# Mutations in a minibinder for a CENP-V/GFA domain protein

Target, a CENP-V/GFA domain-containing protein from Teratosphaeriaceae: MTDRTATCLCGKCHIKLDKITQTALCHCMTCRKRTGSAFAMIATIPNEAFHLERGTPQSESTHTGSGNIHFCADCRCTLWAEFNIMPTAKFVRAGLIDGEDMFDLAEMKPSFEVFTKRRPHWWCAVEGAAQMEEGFKLPKT

Starting binder, 64 residues: GEPPYYLIVEYEKDGKKKSKEIPVDDPDEIFYVPMFYTYKYDVVLILKDKKGEISRQRFPKTNQ

Predicted complex (target, then binder):
């Protein structure tokens, strides 16, 4: 039972997270471009554990219309995503979770890495995490 | 494959088999499903198109 908060860079958006079920690293191109990093670290939050306590984030549809990305209107931090395929959870950017040493907590260790085909060869897989090289591919017609 | 595409999520809760069918708009987002479900469950994901099953993959429970 973990009671955490997430705050954007400027402090205007503040989210209470009653429960983080697990975290993952995503190496897909969309996550790289959206995050500005070689990967996104994502915390999975059940809807009932997610409480926007301060701020009025802006949102925009994903480029495929499959969900929404929410970000601080002022500092532009990406806060969380929602996807039509999984409407019962919010996917919070783990880097916004408050606490200098919070990533040293065992429960913050990623359970998954996905799209690992794109993980740079010069860094190691997260030990013990499930490794998913690529997703389900739809055959082109 | 021929659209429409659907994802079948199979898992067991309290000794009972459960199944959900979810439309798929973007196959790159299918991984969000096991990111949610594998906290408590082993799941099998089955991707179907108009003609039937085209792939399946098992995701073991991650929360030990």
């Amino acid at each position: 039972m973990t009671d955490r908060t997430a705050t954007c860079l400027c402090g205007k958006c503040h989210i209470k997270l009653d429960k983080i079920t697990q975290t993952a690293l995503c190496h897909c191109m969309t996550c790289r471009k959206r995050t500005g990093s070689a990967f996104a670290m994502i915390a999975t939050i059940p809807n009932e554990a997610f409480h926007l306590e301060r701020g009025t984030p802006q949102s925009e549809s994903t480029h495929t219309g499959s969900g929404n990305i929410h970000f601080c209107a002022d500092c532009r931090c990406t806060l969380w995503a929602e996807f039509n395929i999984m409407p019962t959870a919010k996917f919070v950017r783990a880097g916004l979770i408050d606490g200098e040493d919070m990533f040293d907590l065992a429960e913050m260790k990623p359970s998954f890495e996905v799209f690992t085909k794109r993980r740079p060869h010069w860094w190691c897989a997260v030990e013990g995490a499930a490794q998913m090289e690529e997703g389900f591919k739809l055959p082109k017609t | 494959g021929e659209p429409p595409y659907y994802l079948i999520v199979e898992y067991e809760k309290d000794g009972k088999k459960k199944s959900k069918e979810i439309p798929v708009d973007d196959p790159d987002e299918i991984f969000y499903v096991p990111m949610f479900y594998t906290y408590k469950y082993d799941v099998v994901l089955i991707l179907k198109d108009k003609k039937g099953e085209i792939s399946r993959q098992r995701f073991p429970k991650t929360n030990q």

The binder's helix lay across a largely nonpolar site that included target F83, I85, M86, F91, V114 and F115. Its strands met a target loop carrying F136 and L138. All structures and binding effects here were computed, not measured. Each candidate was made from the best design so far, called the reference, and compared with it.

## 1. Y5→D

For the Y5→D variant, predicted affinity stayed about level. The loop tyrosine had rested on target L138, whereas aspartate found no lasting partner. Binder Q57 picked up L138, which may have compensated. The mutation was not kept.

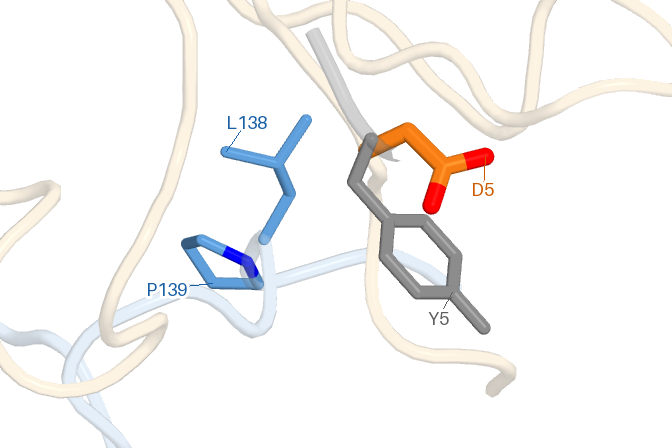
Y5→D beside target L138 and P139, with the old side chain gray, the new one orange and target residues blue. Here and below, any dashes link polar atoms that lie close in one sampled model; only those that persist from model to model count as bonds in the text.

## 2. P27→Y + V33→F

Modelled engagement by the P27→Y + V33→F variant waned sharply. In the helix, P27 had touched target L138, and V33 had met target I85 and M86. No reliable pose emerged, and the pair was dropped. Either ring may have been too bulky.

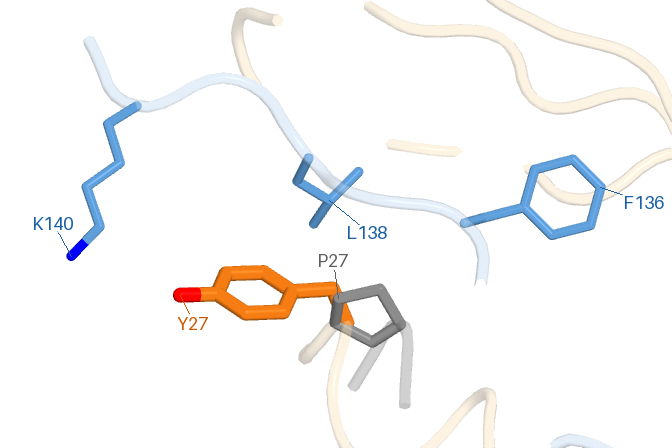
P27→Y overlaid on the reference pose, near target F136, L138 and K140.

## 3. D28→W

Predicted binding after D28→W was greatly reduced. The aspartate, near the start of the helix, had lain against target F115. Tryptophan might seem a natural partner for that ring, but the complex could not be placed reliably, and the contacts did not reveal why. D28 stayed.

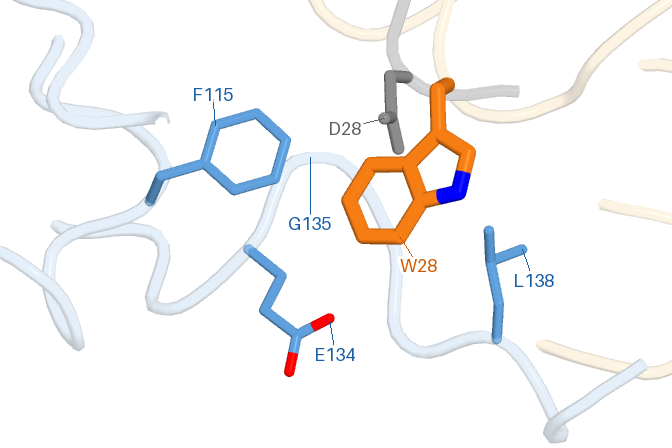
D28→W with target F115, E134, G135 and L138.

## 4. Y5→K + F31→I

With Y5→K + F31→I applied, binding was predicted to be maintained. Lysine, like aspartate earlier, gave up the loop's contact with target L138. In the helix, isoleucine held target V114, F115 and G135 but lost M132 and E134, suggesting that a smaller nonpolar group covered the essential part of this patch. Neither mutation was adopted.

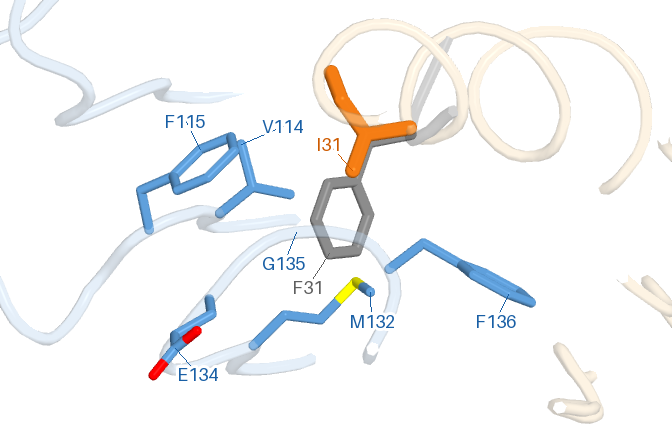
F31→I with target V114, F115, M132 and G135.

## 5. D28→N + Q57→E + T62→S

The D28→N + Q57→E + T62→S variant was expected to bind far less tightly than the reference, and was discarded with its pose unresolved. Binder Q57 had lain on target F136, while binder T62 had hydrogen-bonded to target Q22 and touched S111 and F112. Both replacements of D28 removed a negative charge, which can stabilize the start of a helix. Here, though, a new charge beside F136 or the lost threonine methyl could also have been responsible.

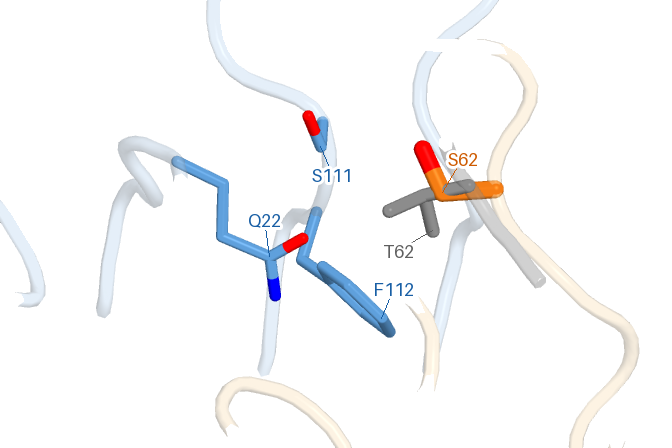
T62→S with target Q22, S111 and F112.

## 6. Y32→L

For the Y32→L variant, computed affinity stayed roughly level. Leucine kept this helix position against target F83 and F91 but no longer reached I42. Nonpolar contact with the two rings apparently sufficed. The reference retained Y32.

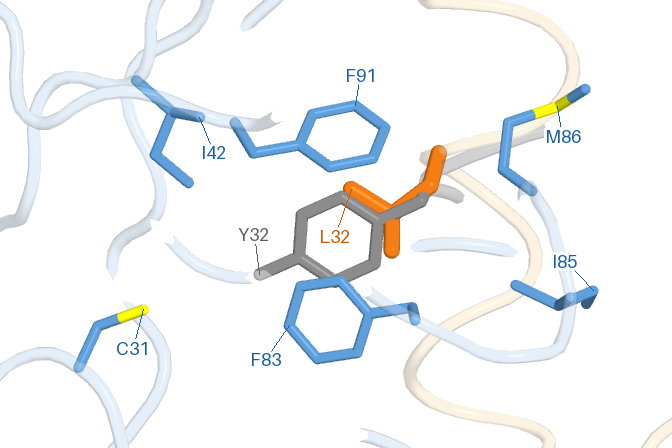
Y32→L with target I42, F83 and F91.

## 7. Y37→L

Predicted engagement by the Y37→L variant intensified. Both side chains rested on target M86, but with leucine present, binder M35 also reached target I42 and T44, and binder L7 reached I85. Leucine favors helices and suits a methionine neighbor, so it may have let the helix seat better. This became the reference.

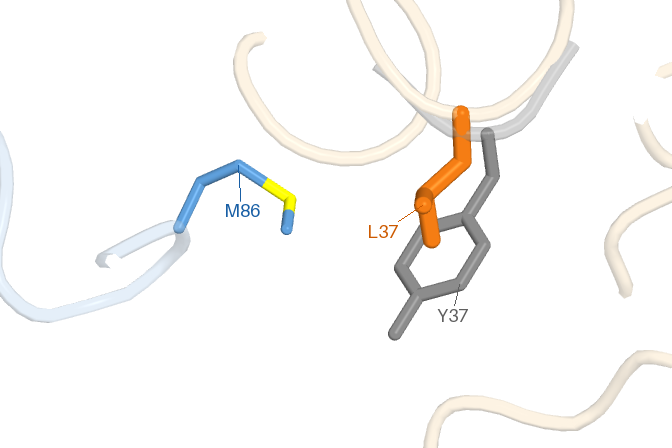
Y37→L beside target M86.

## 8. I22→T + L47→R + F59→L

Modelled binding after I22→T + L47→R + F59→L was much weaker, with no dependable pose. These strand residues had all made nonpolar contacts: I22 with target I85, L47 with F136 and L138, and F59 with M132. Adding polarity, adding charge and removing a ring could each have hurt. The set was rejected.

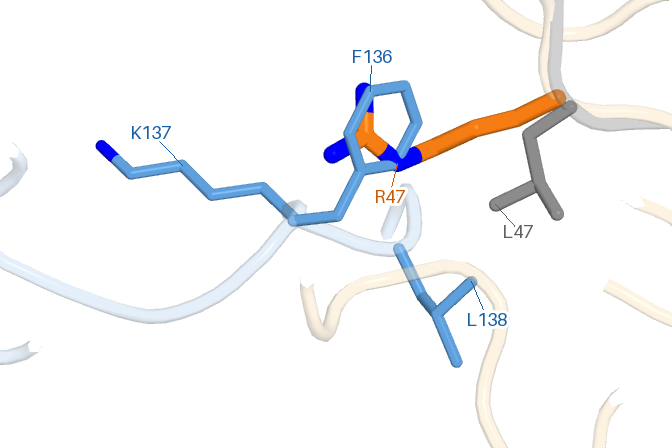
L47→R superimposed on the reference pose, near target F136, K137 and L138.

## 9. Y32→F + M35→T

With Y32→F + M35→T applied, binding was predicted to drop steeply, and the pair was set aside without a clear pose. Y32 had met target F83 and F91. M35 had reached target A24, I42, T44 and F91, with a backbone hydrogen bond to Q22. Since position 32 had tolerated leucine, the likelier cause was threonine, which is short and poorly suited to helices, though it was not tested alone.

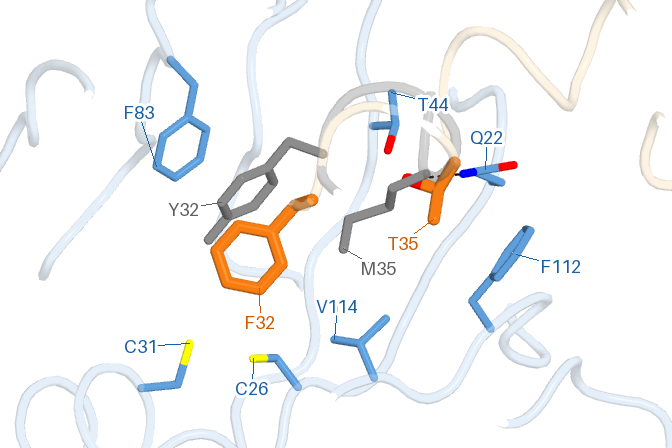
Y32→F + M35→T with target Q22, T44, F83 and V114.

## 10. F31→Y + Y39→M + L47→F

The F31→Y + Y39→M + L47→F variant was expected to bind much less tightly than the reference. F31 had contacted target V114 and F115, Y39 had covered T21 and Q22, and L47 had met F136 and L138. A buried hydroxyl at 31, a lost ring at 39 or crowding at 47 were all possible causes, but no trustworthy pose was available to separate them. None was kept.

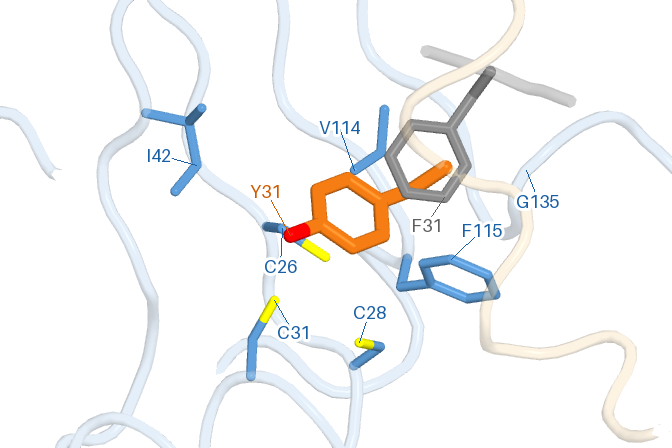
F31→Y with target I42, V114, F115 and G135.

## 11. K18→I

For the K18→I variant, predicted affinity stayed about level. Neither side chain at this strand position made steady contact with the target, consistent with the lack of effect. The reference was unchanged.

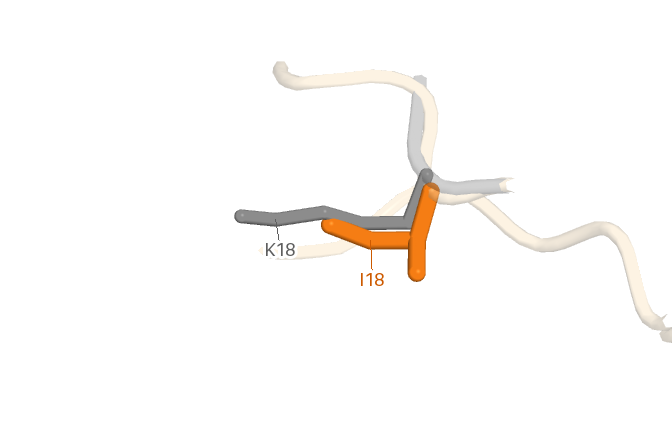
K18→I, with no target residue close enough to draw.

## 12. P27→D + F36→Y

Computed engagement by the P27→D + F36→Y variant waned markedly, and the binder shifted. Position 27 traded target L138 for a backbone hydrogen bond with target T30. F36 had nestled among target T21, T44, P46, M86, A89 and F91, and tyrosine lost P46 and F91. Binder E29 gained a salt bridge to target R34 but lost its hydrogen bond to S66. The added hydroxyl may have suited the pocket poorly, although aspartate could also have driven the shift. Both were dropped.

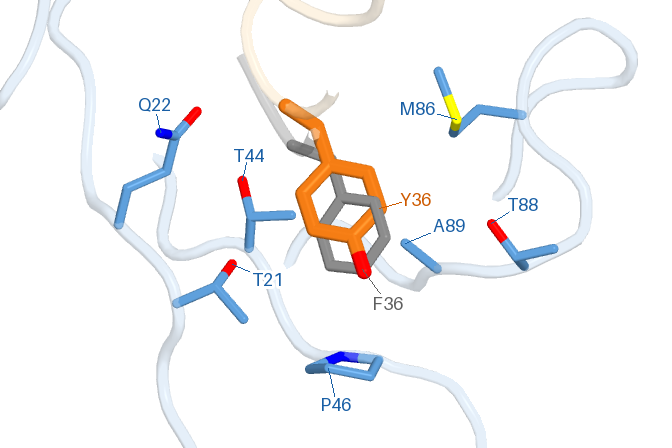
F36→Y with target T21, T44, P46, M86 and A89.

## 13. E29→T + Q64→H

Predicted binding after E29→T + Q64→H improved. In the helix, threonine kept target F83 but lost the hydrogen bond to S66. The binder's last residue exchanged a hydrogen bond to target S111 for contact with E107. Binder D25 and D26 gained hydrogen bonds to target N84 and T64, respectively, which may have outweighed those losses. The pair entered the reference with neither mutation isolated.

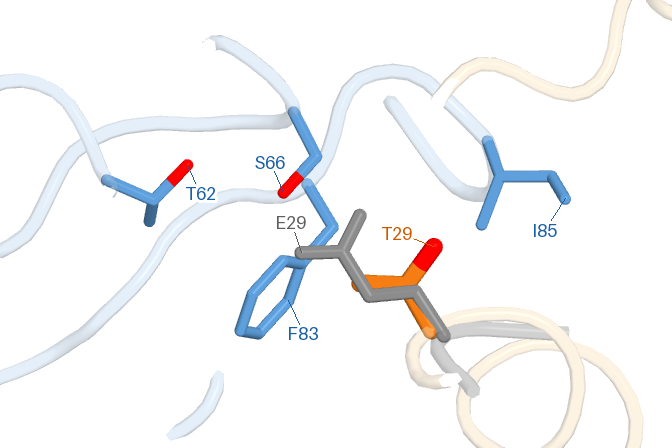
E29→T with target T62, S66, F83 and I85.

## 14. K18→I + T29→E + R56→K

With K18→I + T29→E + R56→K applied, binding was predicted to be enhanced. The returning glutamate restored the hydrogen bond to target S66, while binder D25 and D26 lost their recent ones. Neither I18 nor K56 had a steady target partner, though R56 had grazed target F136. Binder Y5, V24 and Y32 gained target P139, I85 and I42, respectively. All three mutations were carried forward. Opposite swaps at 29 had now both accompanied gains, so the contacts did not establish a cause.

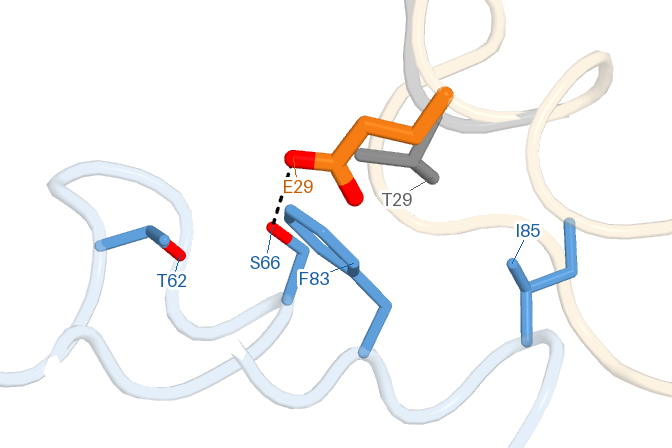
T29→E with target T62, S66, F83 and I85.

## 15. F36→L + L47→R + I54→L

The F36→L + L47→R + I54→L variant was expected to bind far less tightly than the reference, and was abandoned without a credible pose. Leucine may have underfilled the pocket around binder F36, and arginine brought charge to a position facing target F136, L138 and P139. I54 had only brushed target P139, making it a less likely cause.

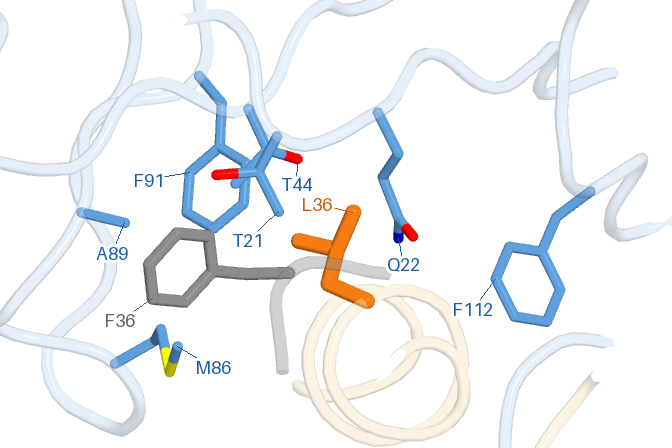
F36→L with target T21, T44, M86, A89 and F91.

## 16. V33→W + T62→Y

For the V33→W + T62→Y variant, predicted affinity fell steeply, and no pose was well defined. V33 had fitted against target I85 and M86, and binder T62 against Q22, S111 and F112. Candidates with a ring at 33, or without threonine at 62, had fared badly before, hinting at close fits in both places. The pair was not kept.

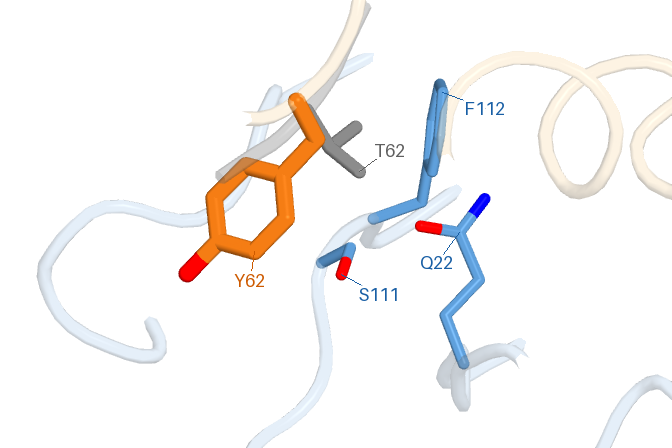
T62→Y placed on the reference pose, near target Q22, S111 and F112.

## 17. L45→F + E53→R

Modelled engagement by the L45→F + E53→R variant waned greatly, leaving the pose uncertain. On the binder's strands, L45 had supported target F136, and E53 had lightly touched target P139 and K140. Crowding by the ring or repulsion between arginine and K140 could have been responsible. Both were rejected.

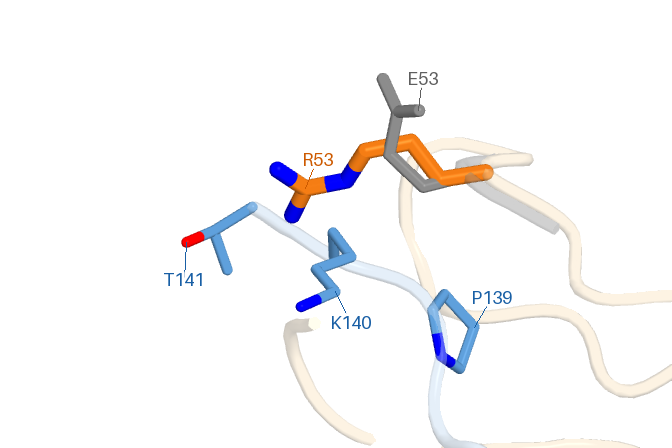
E53→R overlaid on the reference pose, near target P139, K140 and T141.

## 18. F36→N

Predicted binding after F36→N was greatly reduced. Asparagine kept target T44, M86 and A89 and formed a hydrogen bond to T88, but lost T21, P46 and F91. Together with the tyrosine and leucine candidates, this suggested a pocket that needed a full-sized, wholly nonpolar ring. F36 stayed.

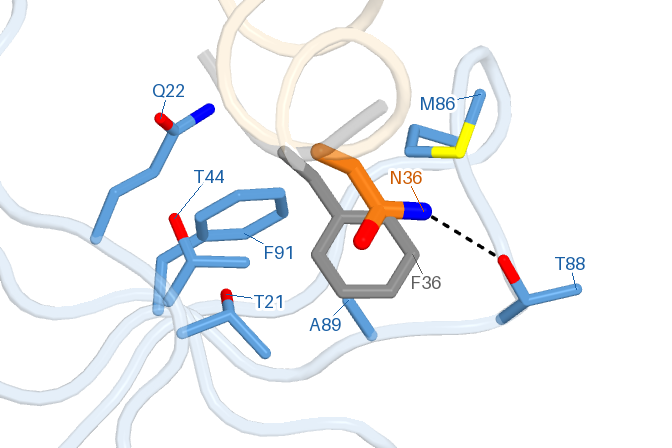
F36→N with target T21, T44, M86, T88, A89 and F91.

## The final design and what the target favors

The best design came from candidate 14 and carried K18→I + Y37→L + R56→K + Q64→H, with position 29 back at glutamate. It was predicted to bind far better than the start, with a confidently modelled interface.

Final binder: GEPPYYLIVEYEKDGKKISKEIPVDDPDEIFYVPMFLTYKYDVVLILKDKKGEISKQRFPKTNH

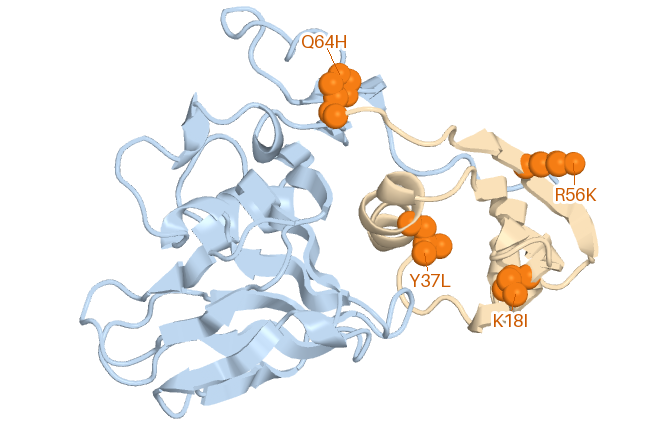
The final complex, with the target pale blue, the binder pale orange and side chains that differ from the start as orange spheres.

The predictions favored a nonpolar helix face, with binder F36 in the pocket lined by target T44, P46, A89 and F91, and leucine over tyrosine at 37, against target M86. Smaller nonpolar residues were tolerated at binder 31 and 32, while positions 5 and 18 were permissive. Evidence from combined mutations also supported keeping binder P27, a compact V33, a long M35, leucines at 45 and 47 against target F136, and T62 bonded to target Q22.

The clearest things to avoid were a small polar residue at binder 36 and tryptophan in place of D28. Less directly, the predictions disfavored added bulk at binder 27, 33, 45, 47 and 62, and new charge facing target F136 and L138.